User: The target is an AraC family transcriptional regulator from Bacteroidota: MVKDDFVYHYIDSLKLMLKNQRPVSEAMKLLKFEELMLYLLEKYPQIILSFQPERKTNFDDIALKKIVEINLMNNLTLEELAFLCNTSLSTFKRRFMKLYGMPPNKWILQRRMEKAAHLLKNYHIRTSEVFYQVGYENHSSFSQSFKHTFGKTPKEYQTQLLNA

The starting design is a nanobody: EVQLVESGGGLVQAGGFLRLSCELRGSTISDYSMAWFRQAPGKEREFVAGMGITPYYAEFVKGRFTISRDNAKSTVYLQMSSLKPEDTAIYFCARSPPYGAVATGIGKIYWGRGTQVTVSS

Computed backbone of the complex, before any changes:
Amino acid sequence: MVKDDFVYHYIDSLKLMLKNQRPVSEAMKLLKFEELMLYLLEKYPQIILSFQPERKTNFDDIALKKIVEINLMNNLTLEELAFLCNTSLSTFKRRFMKLYGMPPNKWILQRRMEKAAHLLKNYHIRTSEVFYQVGYENHSSFSQSFKHTFGKTPKEYQTQLLNA
Amino acid sequence: EVQLVESGGGLVQAGGFLRLSCELRGSTISDYSMAWFRQAPGKEREFVAGMGITPYYAEFVKGRFTISRDNAKSTVYLQMSSLKPEDTAIYFCARSPPYGAVATGIGKIYWGRGTQVTVSS
């Protein structure tokens, strides 16, 4: 076992949290677990090289979810996302369906539209300034996707928020 | 600086074979996943084959292509057989970001300049 100062202090931080007898939220537990997993992915990159389509481990699932979520608003193709996950597109889609319960394109669209709706609510933003923040190259395609998702154009949606 | 150099493309008859090479200059490949992508005229770039430790392939390959790597030479290969006219494309080598950088969203995919493969009927 290689001694590692980060792992040592990570364990200490966990002991401290449990010792203080305050309830640790589920969100904090997940955050601490992800912190360790991301550290290990960075420190020991050869672990990622051993990812295989047939292998089923919680570590591979965590890596896939993190890679997808951190790149969600970037303009990457599904094939590029799969490559970042060290897997084929077909395997990526199958594992994505298992983890998220829907196809990757549909899930990504929904997440981007949810962020777009949030931006229209919280920032007094012009609708023409939203599309590039959610991974679209032009306003027209963004507006079409938004209307398909919410039944209203971004402008109509924003106007509805003012009347509520 | 880090540079991917593809070679081995050319003109070949349908049913023929080619071996593409991609040398990474300025770094080793041992800690990275490597892949081949291709782009036909007027089409989007598409994945062909990739390899960390174990190779994986696009469905259209159907056993016709084999990716391999030689870490000592910092080189990845694509052995192509049973070539078809629809395999005509520019073939690009790609290197992943370091895996820690992938998990933070900081790293980028490094792309070669490509090598032309033309398969005549």
């Amino acid at each position: 076992m290689v001694k590692d100062d980060f792992v040592y202090h990570y364990i200490d931080s966990l002991k401290l949290m449990l010792k203080n007898q305050r309830p640790v939220s589920e969100a904090m537990k997940l955050l601490k677990f992800e912190e360790l997993m991301l550290y290990l992915l960075e420190k020991y990159p050869q672990i990622i090289l051993s990812f295989q389509p047939e292998r089923k481990t919680n570590f591979d699932d965590i890596a896939l979810k993190k890679i997808v979520e951190i790149n969600l608003m970037n303009n990457l193709t599904l094939e590029e996302l799969a490559f970042l996950c060290n897997t084929s597109l077909s395997t990526f889609k199958r594992r994505f369906m298992k983890l998220y319960g829907m196809p990757p394109n549909k899930w990504i669209l929904q997440r981007r539209m949810e962020k777009a709706a949030h931006l229209l609510k919280n920032y007094h933003i012009r609708t023409s300034e939203v599309f590039y923040q959610v991974g679209y190259e032009n306003h027209s395609s963004f507006s079409q996707s938004f209307k398909h998702t919410f039944g209203k154009t971004p402008k109509e949606y924003q106007t509805q928020l003012l009347n509520a | 600086e880090v540079q991917l150099v593809e070679s081995g493309g050319g003109l070949v008859q349908a049913g023929g074979f080619l071996r593409l090479s991609c040398e990474l200059r300025g770094s080793t490949i041992s800690d990275y996943s490597m892949a081949w992508f291709r782009q036909a005229p007027g089409k989007e770039r598409e994945f062909v084959a990739g390899m960390g430790i174990t190779p994986y392939y696009a469905e259209f390959v159907k056993g016709r292509f084999t990716i391999s790597r030689d870490n000592a030479k910092s080189t990845v290969y694509l052995q192509m057989s049973s070539l078809k006219p629809e395999d005509t494309a520019i073939y690009f080598c790609a290197r992943s970001p370091p895996y820690g950088a992938v998990a933070t969203g900081i790293g980028k995919i490094y792309w070669g300049r490509g090598t032309q493969v033309t398969v005549s009927s």

How does it sit on the target?

Reply: All structures and outcomes here are computed predictions, with no experimental check. Numbering runs sequentially along each chain, without an antibody scheme.

The binder's S33, A35, F37, A94, S96 and I109 gather around the target's helical F83, while its S33 and Y56 hydrogen-bond to target N86 in the following loop. Binder I53 and Y99 meet a patch around target L49, and binder V102 rests against target I67. Framework residues F47 and R45 engage the target's E79 and E80, respectively.

User: What does S33->D in CDR1 do?

Reply: It is predicted to weaken binding sharply. Serine lies against target F83 and hydrogen-bonds to N86, whereas the mutant has no reliable placement. Burying a negative charge beside an aromatic ring is probably costly.

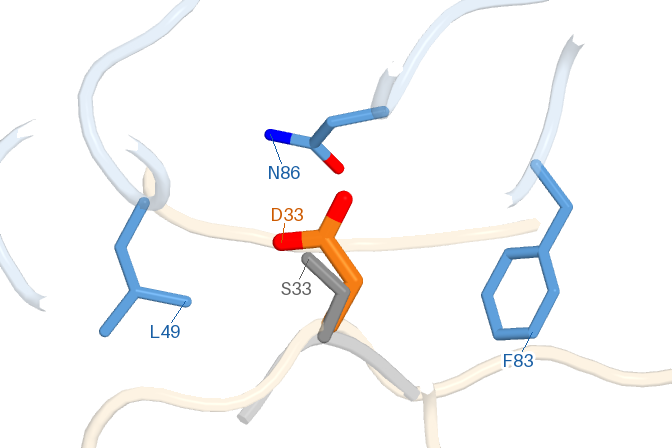
S33->D overlaid on the parent pose, with the old side chain gray, the new one orange, and target L49, F83 and N86 blue. The close-ups each come from a single predicted structure, whose polar contacts are dashed; the description keeps to bonds found in a majority of the models.

User: And Y56->W in CDR2?

Reply: This mutant outperforms the start in silico and becomes the parent sequence. Tyrosine lines the target's N86, T87 and S88 and hydrogen-bonds to N86. Tryptophan still meets N86 and T87, bonds to the T87 backbone, and reaches target P53 and F83. Its broader ring may compensate for binder D31 losing its hydrogen bond and A94 easing away from target F83.

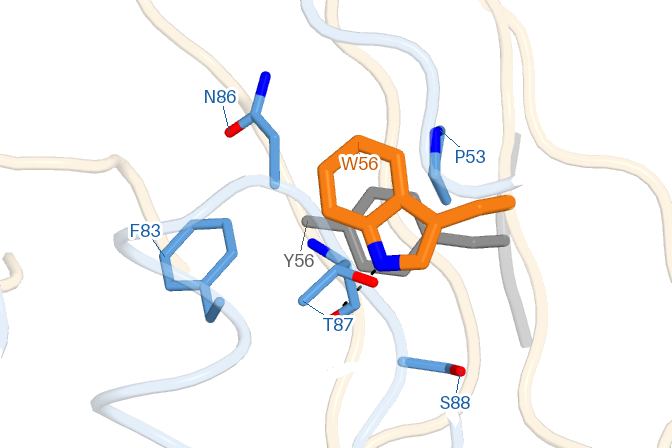
Y56->W with target P53, F83, N86, T87 and S88.

User: What about A94->H, at the base of CDR3?

Reply: It is predicted to be very damaging. Alanine now only grazes target F83, and with histidine no convincing complex forms. The larger, polar ring may fit poorly there.

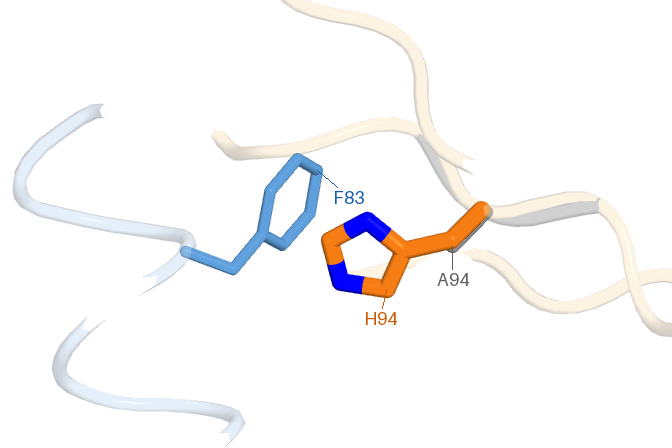
A94->H overlaid on the parent pose beside target F83.

User: How does P55->S + W56->Y + A103->G fare?

Reply: It underperforms badly in silico, with no dependable pose. In the parent, P55 makes no consistent contact, W56 covers the target's N86 loop, and A103 skims target E42, K66 and I70. Tyrosine already fits the starting design, so extra loop flexibility from losing proline and adding glycine is a plausible cause, though unproven.

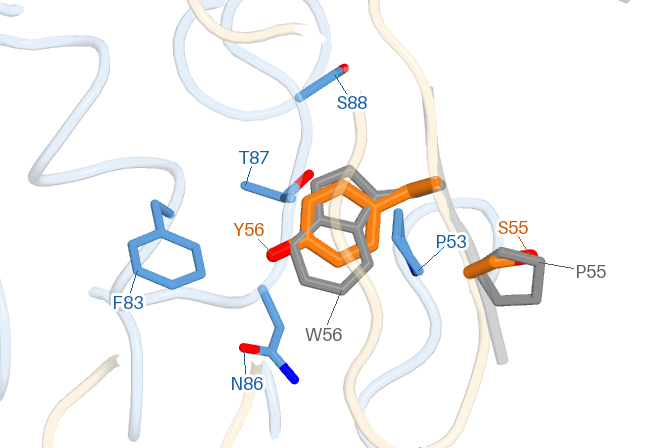
W56->Y and P55->S overlaid on the parent pose near target P53, F83 and N86 to S88.

User: And S30->T + T54->R + I109->T?

Reply: Binding is predicted to weaken greatly, and the mutant's position is uncertain. Binder S30 and T54 have little contact to lose, but I109 in CDR3 lies against target E80, F83 and L84. A smaller, polar threonine might undermine that packing, although the other substitutions could contribute.

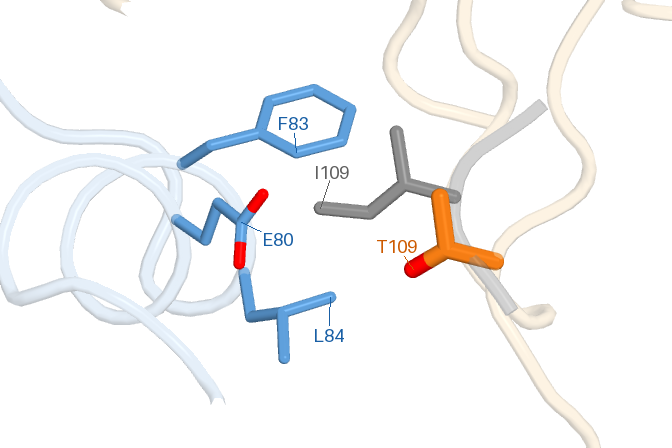
I109->T with target E80, F83 and L84.

User: What happens with G52->Y in CDR2?

Reply: It is predicted to strengthen binding and joins W56 in the parent sequence. Glycine hardly reaches target L49 and N86, while tyrosine lies on Q46 and L49, apparently covering unused helix surface. The binder shifts, bringing its F37, F47 and Y99 against target E80, E79 and A63, respectively, and giving up backbone hydrogen bonds from its I53 and G105.

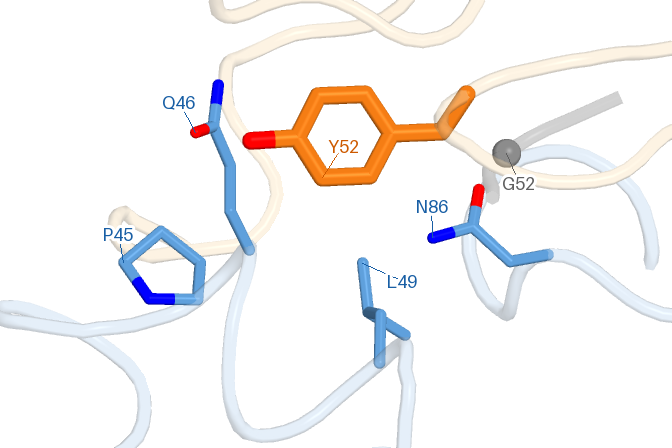
G52->Y with target P45, Q46, L49 and N86.

User: What about W56->Y + R95->T + S96->A?

Reply: The combination is predicted to be advantageous and is carried forward as the parent sequence. Y56 follows target N86, T87 and S88 as tryptophan does, without the bond to the T87 backbone. In CDR3, position 95 still grazes target F83 and position 96 still presses against it. Binder F37 gains contact with target E79, and binder Y99 a backbone hydrogen bond to target N86. Alanine may suit the nonpolar ring better than serine, but no single substitution can take the credit.

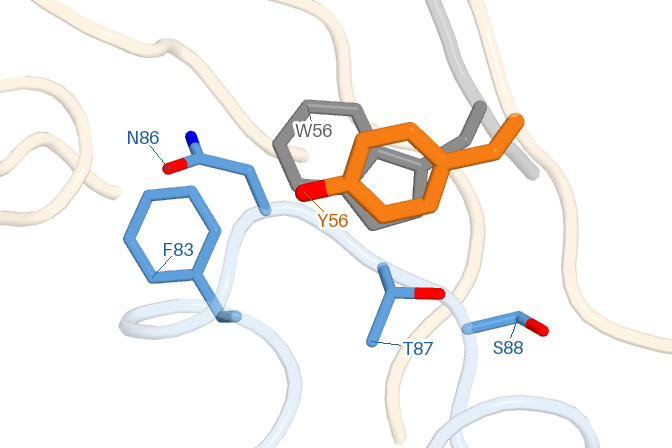
W56->Y with target F83, N86, T87 and S88.

User: How does S30->I + Y56->E + I106->T compare?

Reply: It underperforms the parent by a wide margin in silico. Binder position 30 loses its backbone hydrogen bond to target Q46, E56 retains only target S88, and position 106 stays peripheral. Losing aromatic cover over the target's loop is one likely contributor.

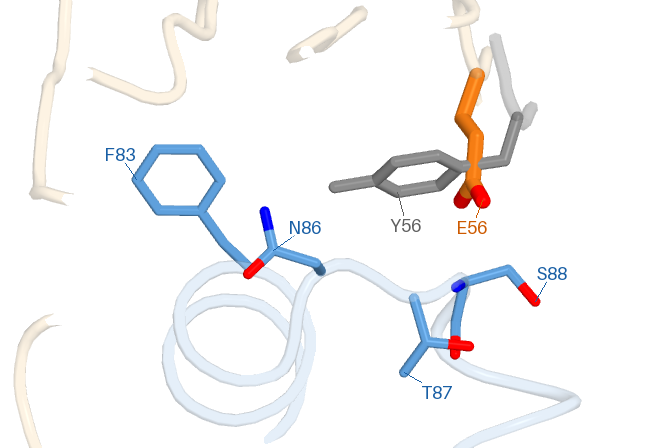
Y56->E with target F83, N86, T87 and S88.

User: And V102->M in CDR3?

Reply: It is predicted to be tolerated, with about the same performance, so valine stays. Methionine keeps target A63, K66 and I67 and extends to L38 and L41, but binder F37 loses its packing against target F83. The gain and loss may cancel.

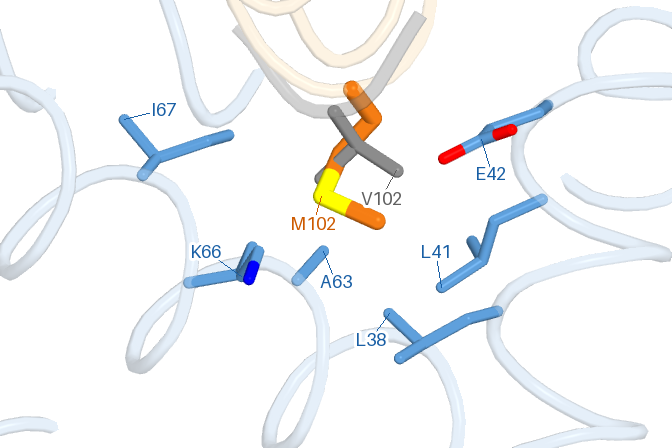
V102->M with target L38, L41, A63, K66 and I67.

User: What does D31->S + Y56->T + I106->Y do?

Reply: It is predicted to be severely damaging. S31 remains marginal, Y106 loses isoleucine's faint contacts, and T56 lets go of the target's N86 to S88 stretch. Packing against target E79, Q46 and S50 also diminishes. Threonine may be too short to replace the ring, though its effect is not isolated.

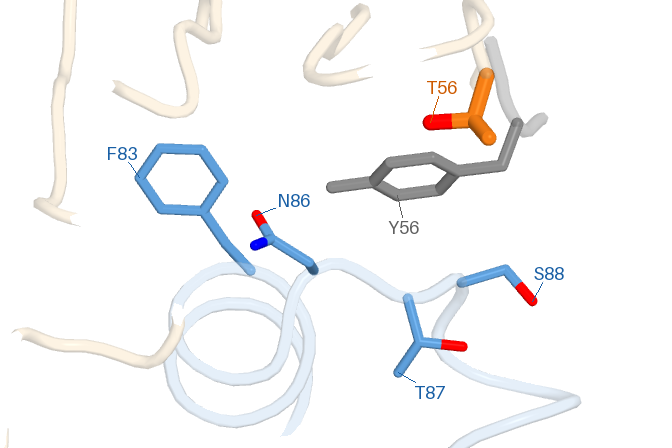
Y56->T with target F83, N86, T87 and S88.

User: And T95->R + A96->S + A103->N, all in CDR3?

Reply: This mutant is predicted to weaken binding. Positions 95 and 96 meet target F83 much as before, and N103 loses a light touch on target E42. Binder A94 gains packing on F83 while S33 loses it, and binder A101 and V102 lose target I67 and A63, respectively. That fits a benefit from T95 and A96, but N103 confounds the comparison.

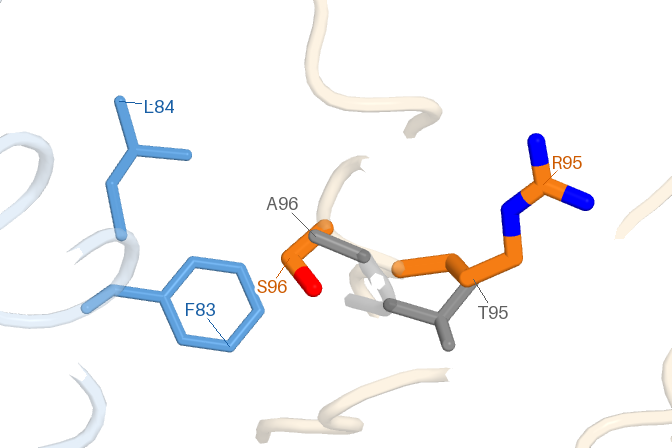
A96->S and T95->R with target F83 and L84.

User: What about Y57->R + E59->V + A94->L?

Reply: In silico, it underperforms heavily. The two CDR2 positions lose their slight contacts with target S88 and S90, while L94 presses on target F83 and binder F37 comes off it. The pose shifts, moving binder Y52 from target Q46 and L49 to F83 and N86. Leucine's bulk may drive the rearrangement, though all three substitutions remain suspects.

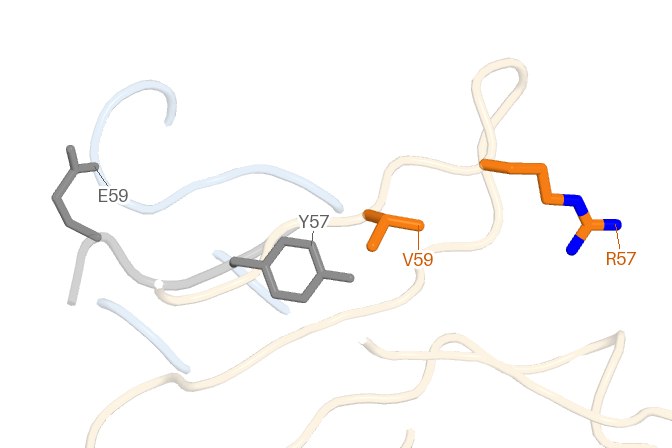
Y57->R and E59->V, with the old binder overlaid on the new pose and no target residue close enough to draw.

User: How does D31->P in CDR1 fare?

Reply: Predicted binding weakens. Both residues merely brush target Q46, so the local contact explains little. Binder Y52 trades target Q46 for P45, and binder I53 and P98 lose target S50 and L49, although A103 gains target E42. Proline may reshape the loop and disturb its neighbors.

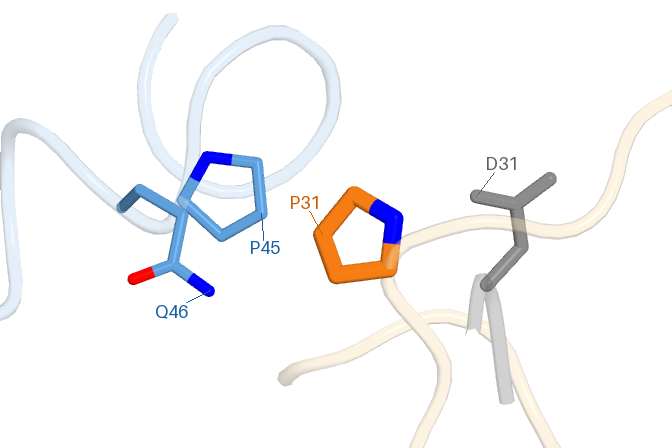
D31->P with target P45 and Q46.

User: And P98->L in CDR3?

Reply: Predicted binding is essentially unchanged, and the parent sequence keeps proline. Leucine preserves contact with target P45 and L49 and adds Q46. Binder D31 gains a hydrogen bond to Q46 as binder Y99 loses its backbone bond to target N86, possibly an even trade.

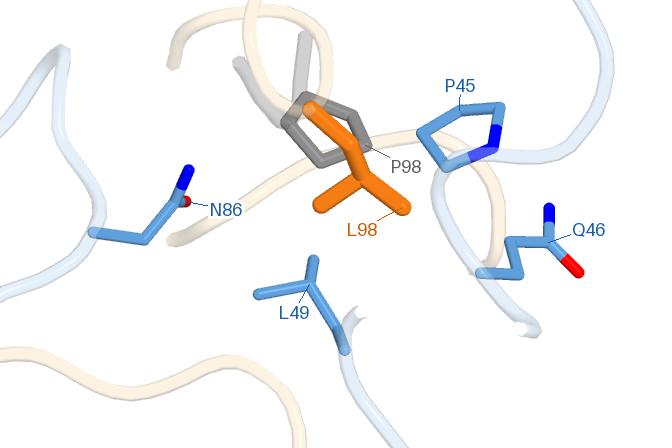
P98->L with target P45, Q46, L49 and N86.

User: What does S33->L do?

Reply: It is predicted to be tolerated without a clear gain, so serine stays. Leucine contacts target F83, L84 and N86, while the hydrogen bonds from binder S33 and Y99 to N86 disappear. Nonpolar packing seems able to replace them, suggesting that aspartate's problem here is its charge.

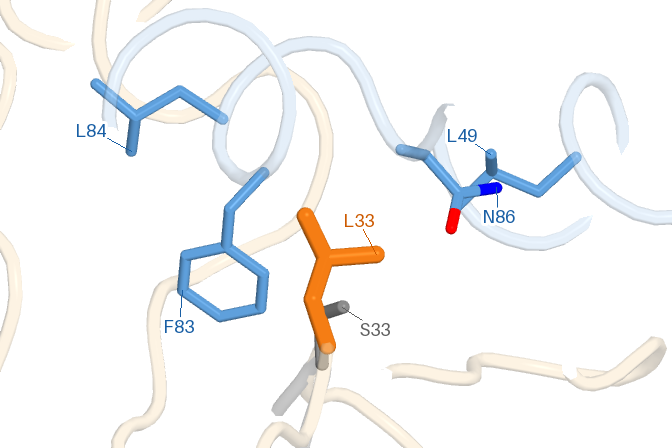
S33->L with target L49, F83, L84 and N86.

User: And A35->F in CDR1?

Reply: This substitution is predicted to weaken binding drastically. Alanine sits directly against target F83, and the mutant finds no trustworthy pose. The added ring probably takes the space F83 needs.

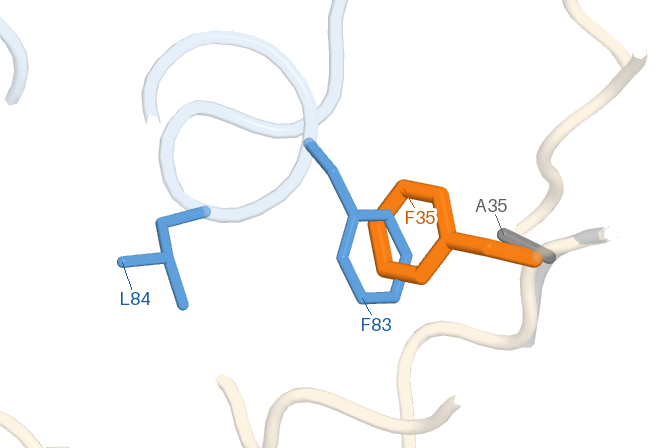
A35->F overlaid on the parent pose beside target F83 and L84.

User: What about V102->L + I106->L + I109->Y?

Reply: Together they are predicted to be highly damaging, leaving no well-defined complex. In the parent, V102 meets target A63, K66 and I67, I106 is peripheral, and I109 meets target E80, F83 and L84. Since position 102 accepts methionine, crowding by Y109 is a reasonable guess, but the effects cannot be separated.

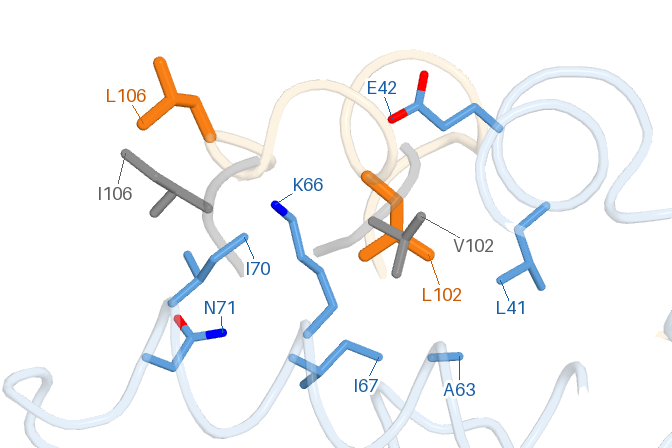
V102->L and I106->L overlaid on the parent pose near target A63, K66, I67, I70 and N71.

User: Which design comes out best?

Reply: The one carrying G52->Y + R95->T + S96->A, with position 56 back at tyrosine: EVQLVESGGGLVQAGGFLRLSCELRGSTISDYSMAWFRQAPGKEREFVAGMYITPYYAEFVKGRFTISRDNAKSTVYLQMSSLKPEDTAIYFCATAPPYGAVATGIGKIYWGRGTQVTVSS

It far outperforms the start in silico, and its interface is predicted with moderate confidence.

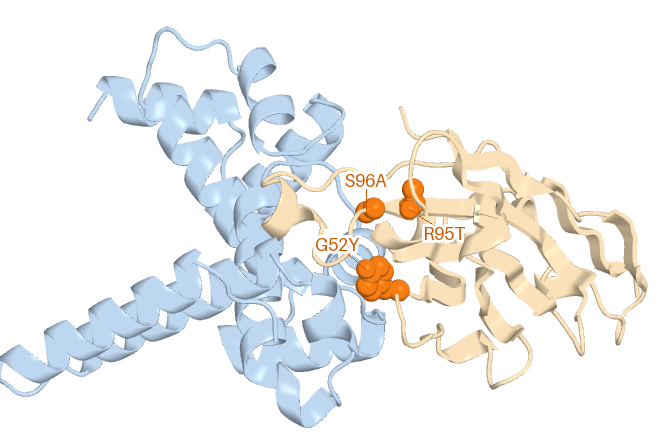
The final complex, with the target pale blue, the binder pale orange, and side chains that differ from the start as orange spheres.

User: What does this target want from a binder?

Reply: The predictions favor a snug, largely nonpolar pocket for target F83, with small binder residues at 35, 94 and 96, walls from F37 and I109, and uncharged serine or leucine at 33. T95 and A96 are supported only as part of a combination.

They also favor aromatic rings in CDR2: tyrosine at 52 against target Q46 and L49, and tyrosine or tryptophan at 56 along the target's N86 loop. In CDR3, Y99 covers target L41, I48, L49 and A63 and hydrogen-bonds to D60, while position 98 accepts proline or leucine and 102 valine or methionine.

They argue against aspartate at 33, proline at 31, and bulk at 35 or 94. Less certainly, because those mutants carry several substitutions, they discourage removing the ring at 56 or replacing I109.